The target is endoribonuclease L-PSP from Alphaproteobacteria.

Target sequence: MFEVVKTGLLPSTAPVNGTVKSGTTIYSVQVPRDQTTGKTVEGDIKVQMRQTLSNLKQAIEAGGGTLADVAQVIIYITAKSDFAGMNEVYKEFFHDPYPSRATIVAELMGEGTLVEIVAHANLGKA

Starting antibody Fv, with VH and VL each numbered sequentially: VH: EVQLLESGGGLVQPGGSLRLSCAVSGISLSDNIINWVRQAPGKGLEWIGIIYLNGVAHYATWAKGRFTISRDNSKNTVYLQMNSLRAEDTAVYYCARFQRTRSGYNAFDLWGQGTLVTVSS VL: DIQMTQSPSSVSASVGDRVTITCQSSPSIVPIFFSWYQQKPGKAPKLLIYEASSLQSGVPSRFSGSGSGTDFTLTISSLQPEDFATYYCGGTDPIGPGYTFGGGTKVEIK

Predicted complex (target, then binder):
């Protein structure tokens, strides 16, 4: 069983919910969606990474957690050359102890999208 | 016209309780994220807490346990319940809306006029 | 979690002067989470700059913001009489839901 989290973020047009909660676990997938237009924000990996993590932060907080509760992330980028810029921004939102992380190069479905993040947060207490 | 209007302030004795209201007009509370901020006389601004669309609230560490934020979408109103009030809680209390921008919600573009709470014996 | 330290605490300047106000965050803060506010006596604060450098609608172009990391500045390029006010920086904690304001900078017109 899960509940949909009302994050205040603009929704996807696809048949998905960006953020759901089951018990004490929040599942969130975020993309660099501009929150005024609903489209991918224009910019390089750093611009898109900041947008994606800002969206994630809002989603987790609306679910009752914080980014410090994120136990695991999977980060999809479209080019290895973006790895350093992605990491630079990542350190702006996460600190020790860091979550478990995988970083994967893949083609992404969103037009112009350079990064997509899957995150799992655990609140510890119900 | 889009407005936030605080009410319910006044004089209260130490240890007392008070409930403030933030009436939202011209926009729907169901689409807006509201925060409470206070300002002691002659002092700076101090964030109290936030309430998200689904009623999940977060608080400043000093406010946790004494202050509770709630919302009633049918009345288009956000509330701040303040308990165990102390002299240092004397302040003007504002409600403020997070602006929706490209990056999300990170700045207060709309503020109420404030309501004064005085905690004194 | 985040501390915001503004300097100077006050400044006295003449009409036409360039005024710069500094805000230091500890720890560093993402520019998209950083804002500047103006507050006149007896009034609620007013948003001037959001996302560190974006000018709010209706705010004169003499106001500008810049910075990243730990150091942010608000600049008034040519001070006007109506700019007498207290200015606050503010920012969202990048990890948690908290919001912190700086201590304020009072701008007085000579």
């Amino acid at each position: 069983m899960f509940e949909v989290v009302k994050t205040g973020l603009l929704p996807s047009t696809a048949p998905v919910n960006g953020t759901v909660k089951s018990g004490t676990t929040i599942y969130s997938v975020q993309v660099p969606r501009d929150q005024t237009t609903g489209k991918t924000v224009e910019g390089d990996i750093k611009v898109q990474m900041r947008q994606t993590l800002s969206n994630l932060k809002q989603a987790i907080e609306a679910g009752g957690g914080t980014l410090a509760d994120v136990a695991q992330v999977i980060i999809y980028i479209t080019a290895k050359s973006d790895f350093a810029g992605m990491n630079e921004v990542y350190k702006e939102f996460f600190h020790d102890p860091y979550p478990s992380r995988a970083t994967i190069v893949a083609e992404l479905m969103g037009e112009g999208t350079l990064v997509e993040i899957v995150a799992h947060a655990n609140l510890g207490k119900a | 016209e889009v407005q936030l209007l605080e009410s319910g302030g006044g004089l209260v004795q130490p240890g007392g309780s008070l409930r403030l209201s933030c009436a939202v007009s011209g926009i729907s509370l169901s689409d807006n994220i509201i925060n409470w901020v206070r300002q002691a006389p002659g002092k700076g601004l101090e964030w109290i807490g936030i309430i998200y669309l689904n009623g999940v609230a977060h608080y400043a560490t000093w406010a946790k346990g004494r202050f509770t934020i709630s919302r009633d979408n049918s009345k288009n109103t956000v509330y701040l319940q303040m308990n165990s009030l102390r002299a240092e809680d004397t302040a003007v209390y504002y409600c403020a809306r997070f602006q929706r921008t490209r990056s999300g919600y990170n700045a207060f573009d709309l503020w109420g006029q404030g309501t004064l709470v005085t905690v004194s014996s | 979690d985040i501390q915001m330290t503004q300097s100077p605490s006050s400044v006295s300047a003449s009409v036409g002067d360039r005024v710069t106000i500094t805000c230091q965050s500890s720890p560093s803060i993402v520019p998209i989470f950083f804002s500047w506010y103006q507050q006149k006596p007896g009034k609620a604060p007013k948003l001037l700059i959001y996302e560190a450098s974006s000018l709010q609608s209706g705010v004169p172009s003499r106001f500008s913001g810049s910075g990243s990391g730990t150091d942010f500045t608000l600049t008034i390029s040519s001070l006007q009489p109506e700019d007498f006010a207290t200015y606050y920086c503010g920012g969202t904690d990048p990890i948690g839901p908290g919001y912190t304001f700086g201590g304020g900078t009072k701008v007085e017109i000579k």

All structures and binding effects here are computer predictions, not measurements.

## Mutant 1: CDR-H3

VH p.Ser103Met + p.Gly104Asp reduces predicted binding. The backbone of VH Ser103 hydrogen-bonds to target Ser54. With methionine, that bond moves to target Gln51 and the side chain lies against Arg50 and Gln51, while VH Asp104 meets target Ser54. VL Val30 and Phe33 lose contacts in the same area, suggesting that a bulkier H3 loop crowds the light chain.

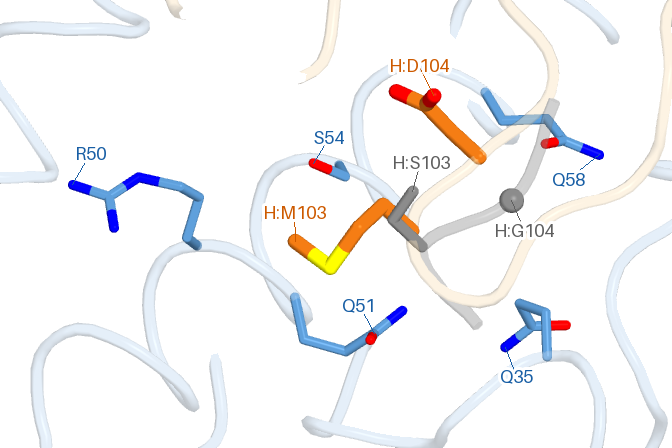
VH p.Ser103Met + p.Gly104Asp, with old side chains in gray, new ones in orange and target residues, including Arg50, Gln51 and Ser54, in blue. Throughout, dashed lines are the polar contacts of just the one model drawn; a bond that most other predictions lack is treated as absent in the text.

## Mutant 2: CDR-H2, H3 and L1

With VH p.Val56Gly + p.Ser103Phe + p.Tyr105Leu + VL p.Phe33Val, predicted affinity decreases sharply. Shrinking VH 56 gives up target Ala62, and shrinking VL 33 gives up target Ser54 and Phe93. VH Leu105 has no hydroxyl to bond with the target's Gly8 backbone. VH Phe103 reaches target Gln51, apparently too little to offset these losses.

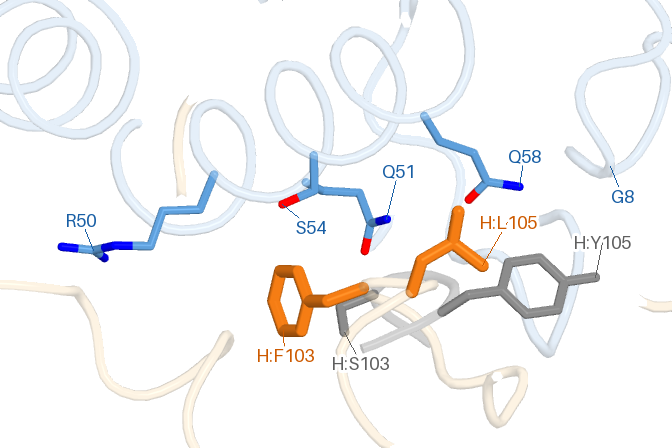
VH p.Ser103Phe + p.Tyr105Leu beside target Gly8, Gln51, Ser54 and Gln58.

## Mutant 3: CDR-H2, H3, L1 and L3

Predicted binding is essentially unchanged by VH p.Ala57Thr + p.Arg102Lys + VL p.Ile32Pro + p.Ile95Tyr. VH Lys102 preserves the backbone bonds to target Gln35 and Gln51, and neither VH Thr57 nor VL Pro32 holds a steady contact. VL Tyr95 keeps target His95 but lets go of Leu67 and Ala68. Hydrogen bonds also disappear elsewhere, so the contacts do not readily explain the tie.

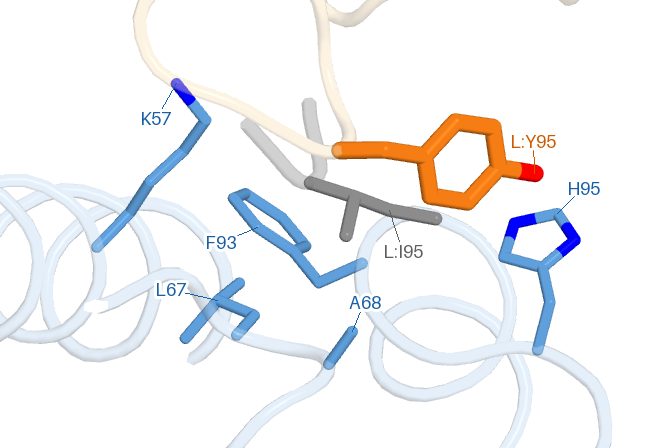
VL p.Ile95Tyr near target Leu67, Ala68 and His95.

## Mutant 4: CDR-H1 and L3

VH p.Ile33His + VL p.Ile95Tyr improves predicted binding, and this mutant replaces the starting design as the reference. VL Tyr95 trades isoleucine's contacts with target Leu67 and Ala68 for a place against Phe93 and His95, plausible partners for an aromatic ring. VH 33 goes from grazing target Gln58 to grazing Thr7, while VH Leu53 and Asn54 gain contacts around target Lys6. The histidine may act indirectly, but neither edit is tested alone.

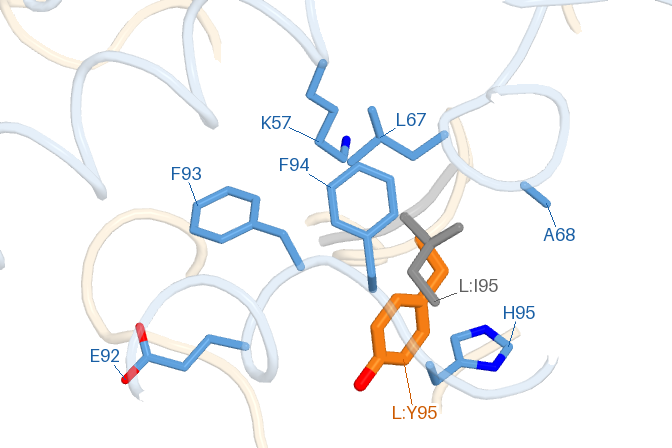
VL p.Ile95Tyr among target Leu67, Ala68, Phe93, Phe94 and His95.

## Mutant 5: CDR-H3

Predicted binding is greatly reduced by VH p.Thr101Ser + p.Arg102Glu. In the reference, VH Arg102 forms a salt bridge with target Asp34. Glutamate keeps the backbone bonds but brings a negative charge up to that aspartate, which probably repels it. VH 101 stays peripheral, and VH Ser103 and Tyr105 lose their hydrogen bonds to target Gln58.

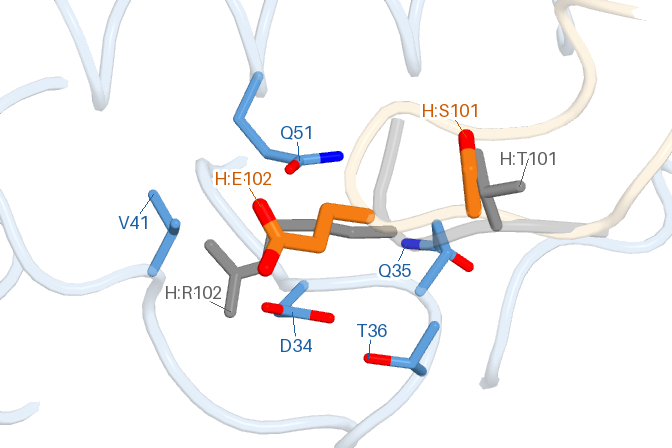
VH p.Thr101Ser + p.Arg102Glu next to target Asp34, Gln35 and Thr36.

## Mutant 6: CDR-H2 and H3

For VH p.Val56Phe + p.Arg102Lys, predicted affinity decreases. VH Lys102 is still positive and still touches target Asp34, but the salt bridge is gone, perhaps because lysine lacks the reach of arginine's guanidinium group. The H3 backbone also loses its bonds to target Gln58. VH Phe56 settles against target Gly64, where valine only brushes the surface, so its bulk could share the blame.

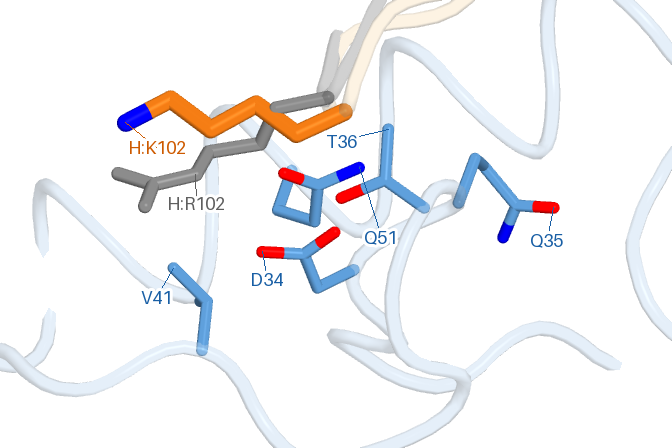
VH p.Arg102Lys with target Asp34, Gln35 and Gln51.

## Mutant 7: CDR-H3, L1 and L3

VH p.Arg102Gln + VL p.Ile32Tyr + p.Phe33Ile + p.Pro94Trp strongly reduces predicted binding. The complex cannot be modelled reliably, leaving only the old contacts to reason from. Glutamine cannot form a salt bridge with target Asp34, VL 33 loses the ring that rests on target Lys57 and Phe93, and the large aromatics at VL 32 and 94 may not fit.

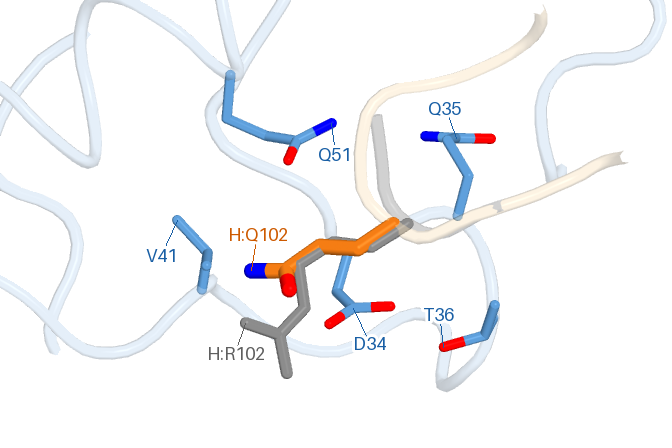
VH p.Arg102Gln shown with target Asp34, Gln35 and Gln51.

## Mutant 8: CDR-H3 and L1

Predicted affinity decreases steeply with VH p.Arg102Tyr + VL p.Ile32Asn. VH Tyr102 stays beside target Asp34 but has neither the salt bridge nor the backbone bond to Gln35. Neighboring H3 residues lose bonds to target Gly8, Ser54 and Gln58, as though the ring unseats the loop. VL 32 makes only marginal contact before and after.

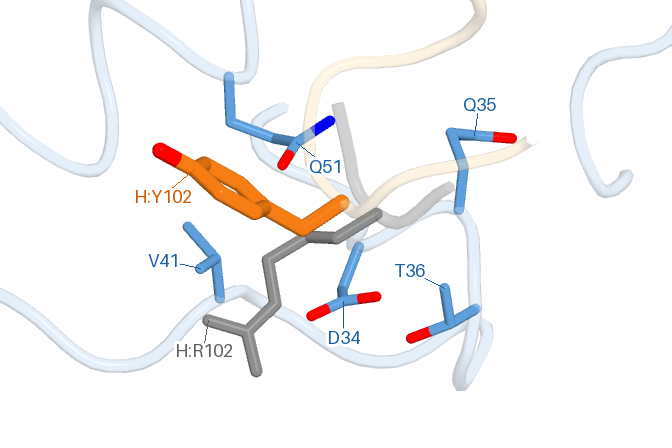
VH p.Arg102Tyr beside target Asp34, Gln35 and Gln51.

## Mutant 9: CDR-L3

With VL p.Thr92Asp + p.Asp93Ser, predicted affinity increases, and both edits enter the reference. In effect, the negative charge moves back one residue. VL Thr92 hardly reaches target Lys57, whereas Asp92 forms a salt bridge with it. VL 93 bonds to that lysine through its backbone, which serine does too. Better placement of the charge is the likely benefit.

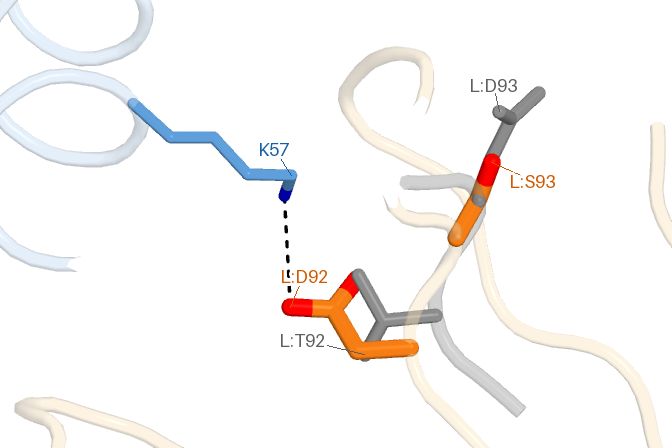
VL p.Thr92Asp + p.Asp93Ser around target Lys57.

## Mutant 10: CDR-H2, H3 and L1

VH p.Val56Arg + p.Ser103Thr + p.Gly104Ser + VL p.Val30Leu leaves predicted binding much reduced. No trustworthy pose emerges. Every edit adds bulk, including at VH 103, whose backbone bonds to target Ser54 and Gln58, and at VL 30, which already sits against target Glu92 and Phe93. Crowding is plausible but cannot be pinned on one position.

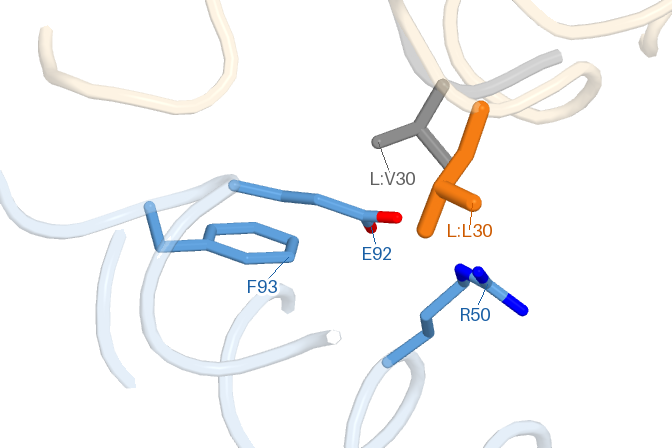
VL p.Val30Leu laid onto the reference pose, near target Arg50, Glu92 and Phe93.

## Mutant 11: CDR-H3 and L1

After VH p.Arg102Gly + VL p.Ile32Pro, predicted binding is about the same, and the reference stays. In this reference, VH Arg102 no longer pairs with target Asp34. It holds target Gln35 and Gln51 through its backbone alone, and glycine keeps those bonds, which probably explains why the side chain is dispensable. VL Pro32 gives up only faint contact with target Arg50 and Ser54.

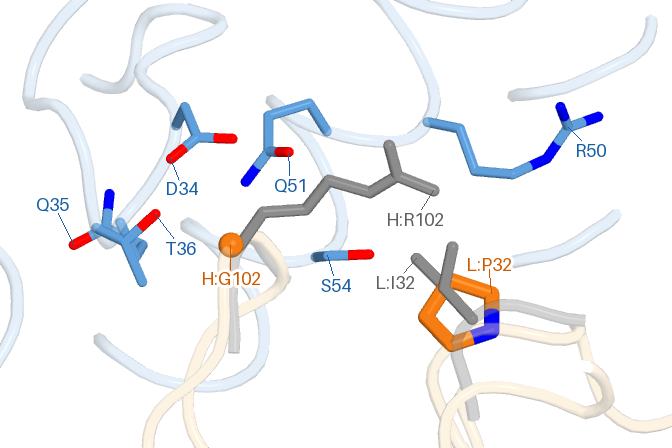
VH p.Arg102Gly + VL p.Ile32Pro with target Gln35, Arg50, Gln51 and Ser54.

## Mutant 12: CDR-H3 and L3

Predicted binding is reduced by VH p.Gly104Met + VL p.Gly96Arg. VH Met104 gains contact with target Leu9, Gln35 and Gln58, but its neighbor VH Ser103 loses its backbone bonds to target Ser54 and Gln58. VL Arg96 drops glycine's backbone bond to target Lys57. Both glycines may permit a close approach that added side-chain contact cannot replace.

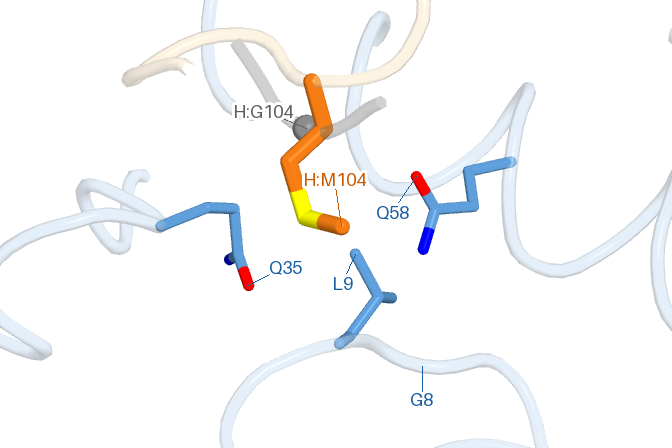
VH p.Gly104Met among target Gly8, Leu9, Gln35 and Gln58.

## Mutant 13: CDR-H3 and L3

VH p.Arg102Gly + p.Ser103Gly + VL p.Asp92Thr + p.Tyr95Lys leaves predicted affinity roughly level and is not kept. The glycines retain the backbone bonds at their positions, while VH Arg100 gains target Leu10 and VH Tyr105 regains its bond to target Gly8. VL Thr92 forfeits the salt bridge to target Lys57, and VL Lys95 still touches target His95. Gains in VH may be cancelling losses in VL.

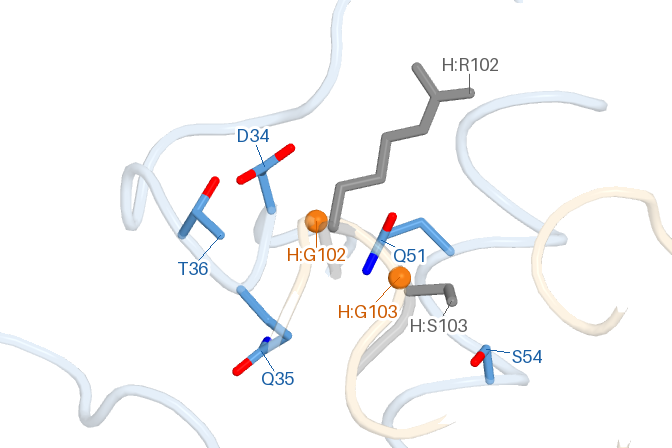
VH p.Arg102Gly + p.Ser103Gly near target Gln35, Gln51 and Ser54.

## Mutant 14: CDR-H3 and L3

Predicted binding is improved by VH p.Arg102Gly + p.Ser103Gly + VL p.Gly98Phe + p.Tyr99Trp, and all four edits join the reference. The glycines keep backbone bonds to target Gln35, Gln51 and Gln58, though not Ser54. VH Arg100 now leans on target Gln35, and VH Tyr105 bonds to target Gly8 again, so a trimmer loop may seat better. VL 98 and 99 have no steady target contact before or after, and any contribution from them is presumably indirect.

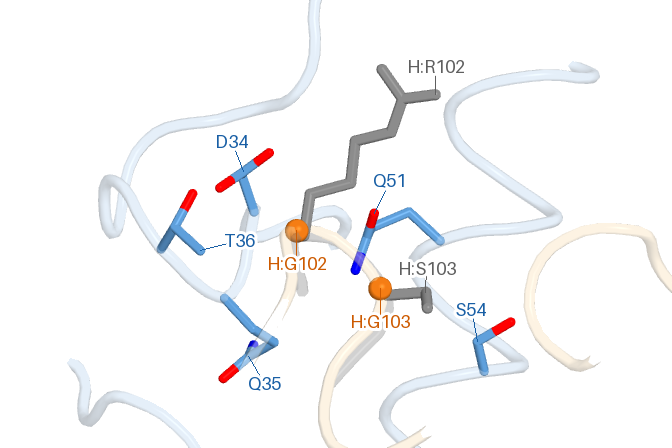
VH p.Arg102Gly + p.Ser103Gly beside target Asp34, Gln35, Gln51 and Ser54.

## Mutant 15: CDR-L1 and L3

VL p.Ile32Glu + p.Tyr95Lys decreases predicted affinity. By now VL Tyr95 nestles among target Leu67, Ala68, Phe94 and His95 and hydrogen-bonds to the His95 backbone. Lysine only lies against His95, and a thin, charged chain is probably a poor substitute for a ring on this largely nonpolar patch. VL 32 shifts from target Ser54 to Arg50 without forming a salt bridge.

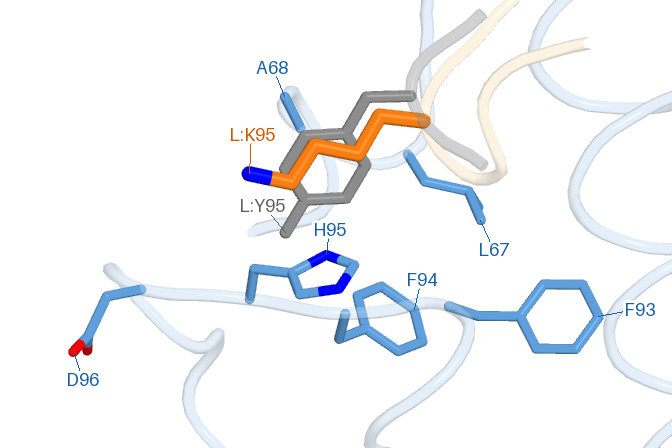
VL p.Tyr95Lys with target Leu67, Ala68, Phe94 and His95.

## Mutant 16: CDR-H2, H3 and L3

A large decrease in predicted affinity follows VH p.Asn54Asp + p.Gly102Ser + VL p.Asp92Tyr + p.Tyr95Phe. The pose is too uncertain to read, but the chemistry suggests several costs. VH Asn54 bonds to the backbone of target Lys6 and Ala62, and aspartate lacks its donor amide. VL Tyr92 has no charge to pair with target Lys57, and VL Phe95 has no hydroxyl for the target's His95 backbone.

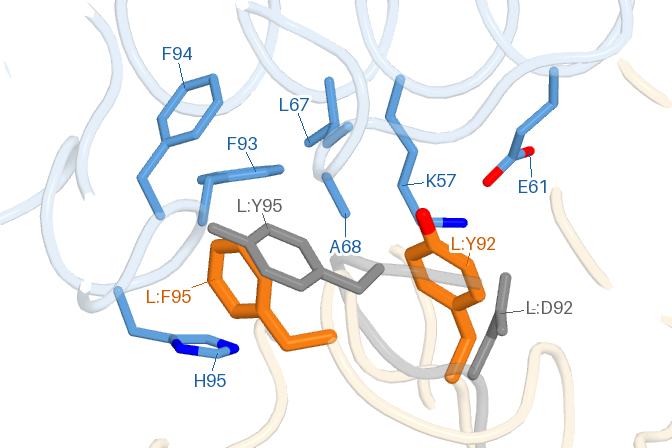
VL p.Asp92Tyr + p.Tyr95Phe laid onto the reference pose, near target Lys57, Glu61 and His95.

## Mutant 17: CDR-L1 and L3

With VL p.Ile32Pro + p.Asp92Lys, predicted binding is severely reduced. The antibody adopts a different pose: VL Lys92 pairs with target Glu61 instead of Lys57, and VL 32 moves from target Ser54 to Thr7 and Ala62. Since the proline is tolerated in mutants 3 and 11, the charge reversal is the likelier cause.

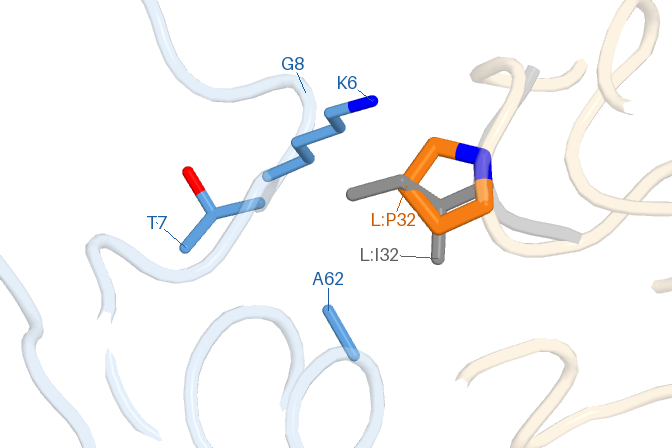
VL p.Ile32Pro, with the old binder laid onto the new pose, near target Thr7 and Ala62.

## What the predictions favor

The best design is mutant 14, with a confidently modelled interface and predicted binding greatly improved over the start. It carries VH p.Ile33His + p.Arg102Gly + p.Ser103Gly + VL p.Thr92Asp + p.Asp93Ser + p.Ile95Tyr + p.Gly98Phe + p.Tyr99Trp.

Final sequences: VH: EVQLLESGGGLVQPGGSLRLSCAVSGISLSDNHINWVRQAPGKGLEWIGIIYLNGVAHYATWAKGRFTISRDNSKNTVYLQMNSLRAEDTAVYYCARFQRTGGGYNAFDLWGQGTLVTVSS VL: DIQMTQSPSSVSASVGDRVTITCQSSPSIVPIFFSWYQQKPGKAPKLLIYEASSLQSGVPSRFSGSGSGTDFTLTISSLQPEDFATYYCGGDSPYGPFWTFGGGTKVEIK

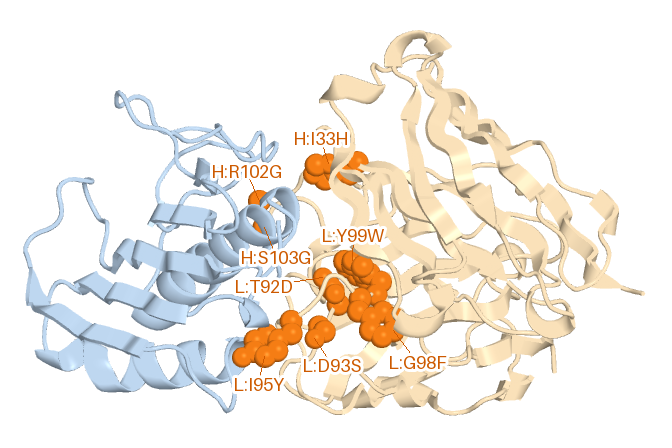
The final complex, with the target in pale blue, the binder in pale orange and side chains that differ from the start as orange spheres.

The predictions favor a binder that grips the target helix around Gln51 to Ala62 and reaches the loops beside it. In CDR-H2, VH Tyr52, Asn54 and His58 supply hydrogen-bonding side chains for target Glu61, Ala62 and Lys6. In CDR-H3, VH Arg100 and Tyr105 anchor the target's Gly8 backbone. Between them, glycines at VH 102 to 104 suit a stretch that works through its main chain, although arginine at 102 is also accommodated.

On the light chain, the favored pattern is aspartate at VL 92 facing target Lys57, tyrosine at VL 95 on the target's Leu67, Ala68, Phe94 and His95 patch, and glycine at VL 96. VL Val30 and Phe33 add nonpolar contact with the target's helices.

The predictions disfavor bulk at VH 103 and 104, an acid or aromatic ring at VH 102, a positive charge at VL 92, and removal of the rings at VH 105 and VL 33. Because every mutant combines edits, these preferences are inferences. The most consistent warning is to avoid adding side-chain contact at the expense of the H3 loop's hydrogen bonds.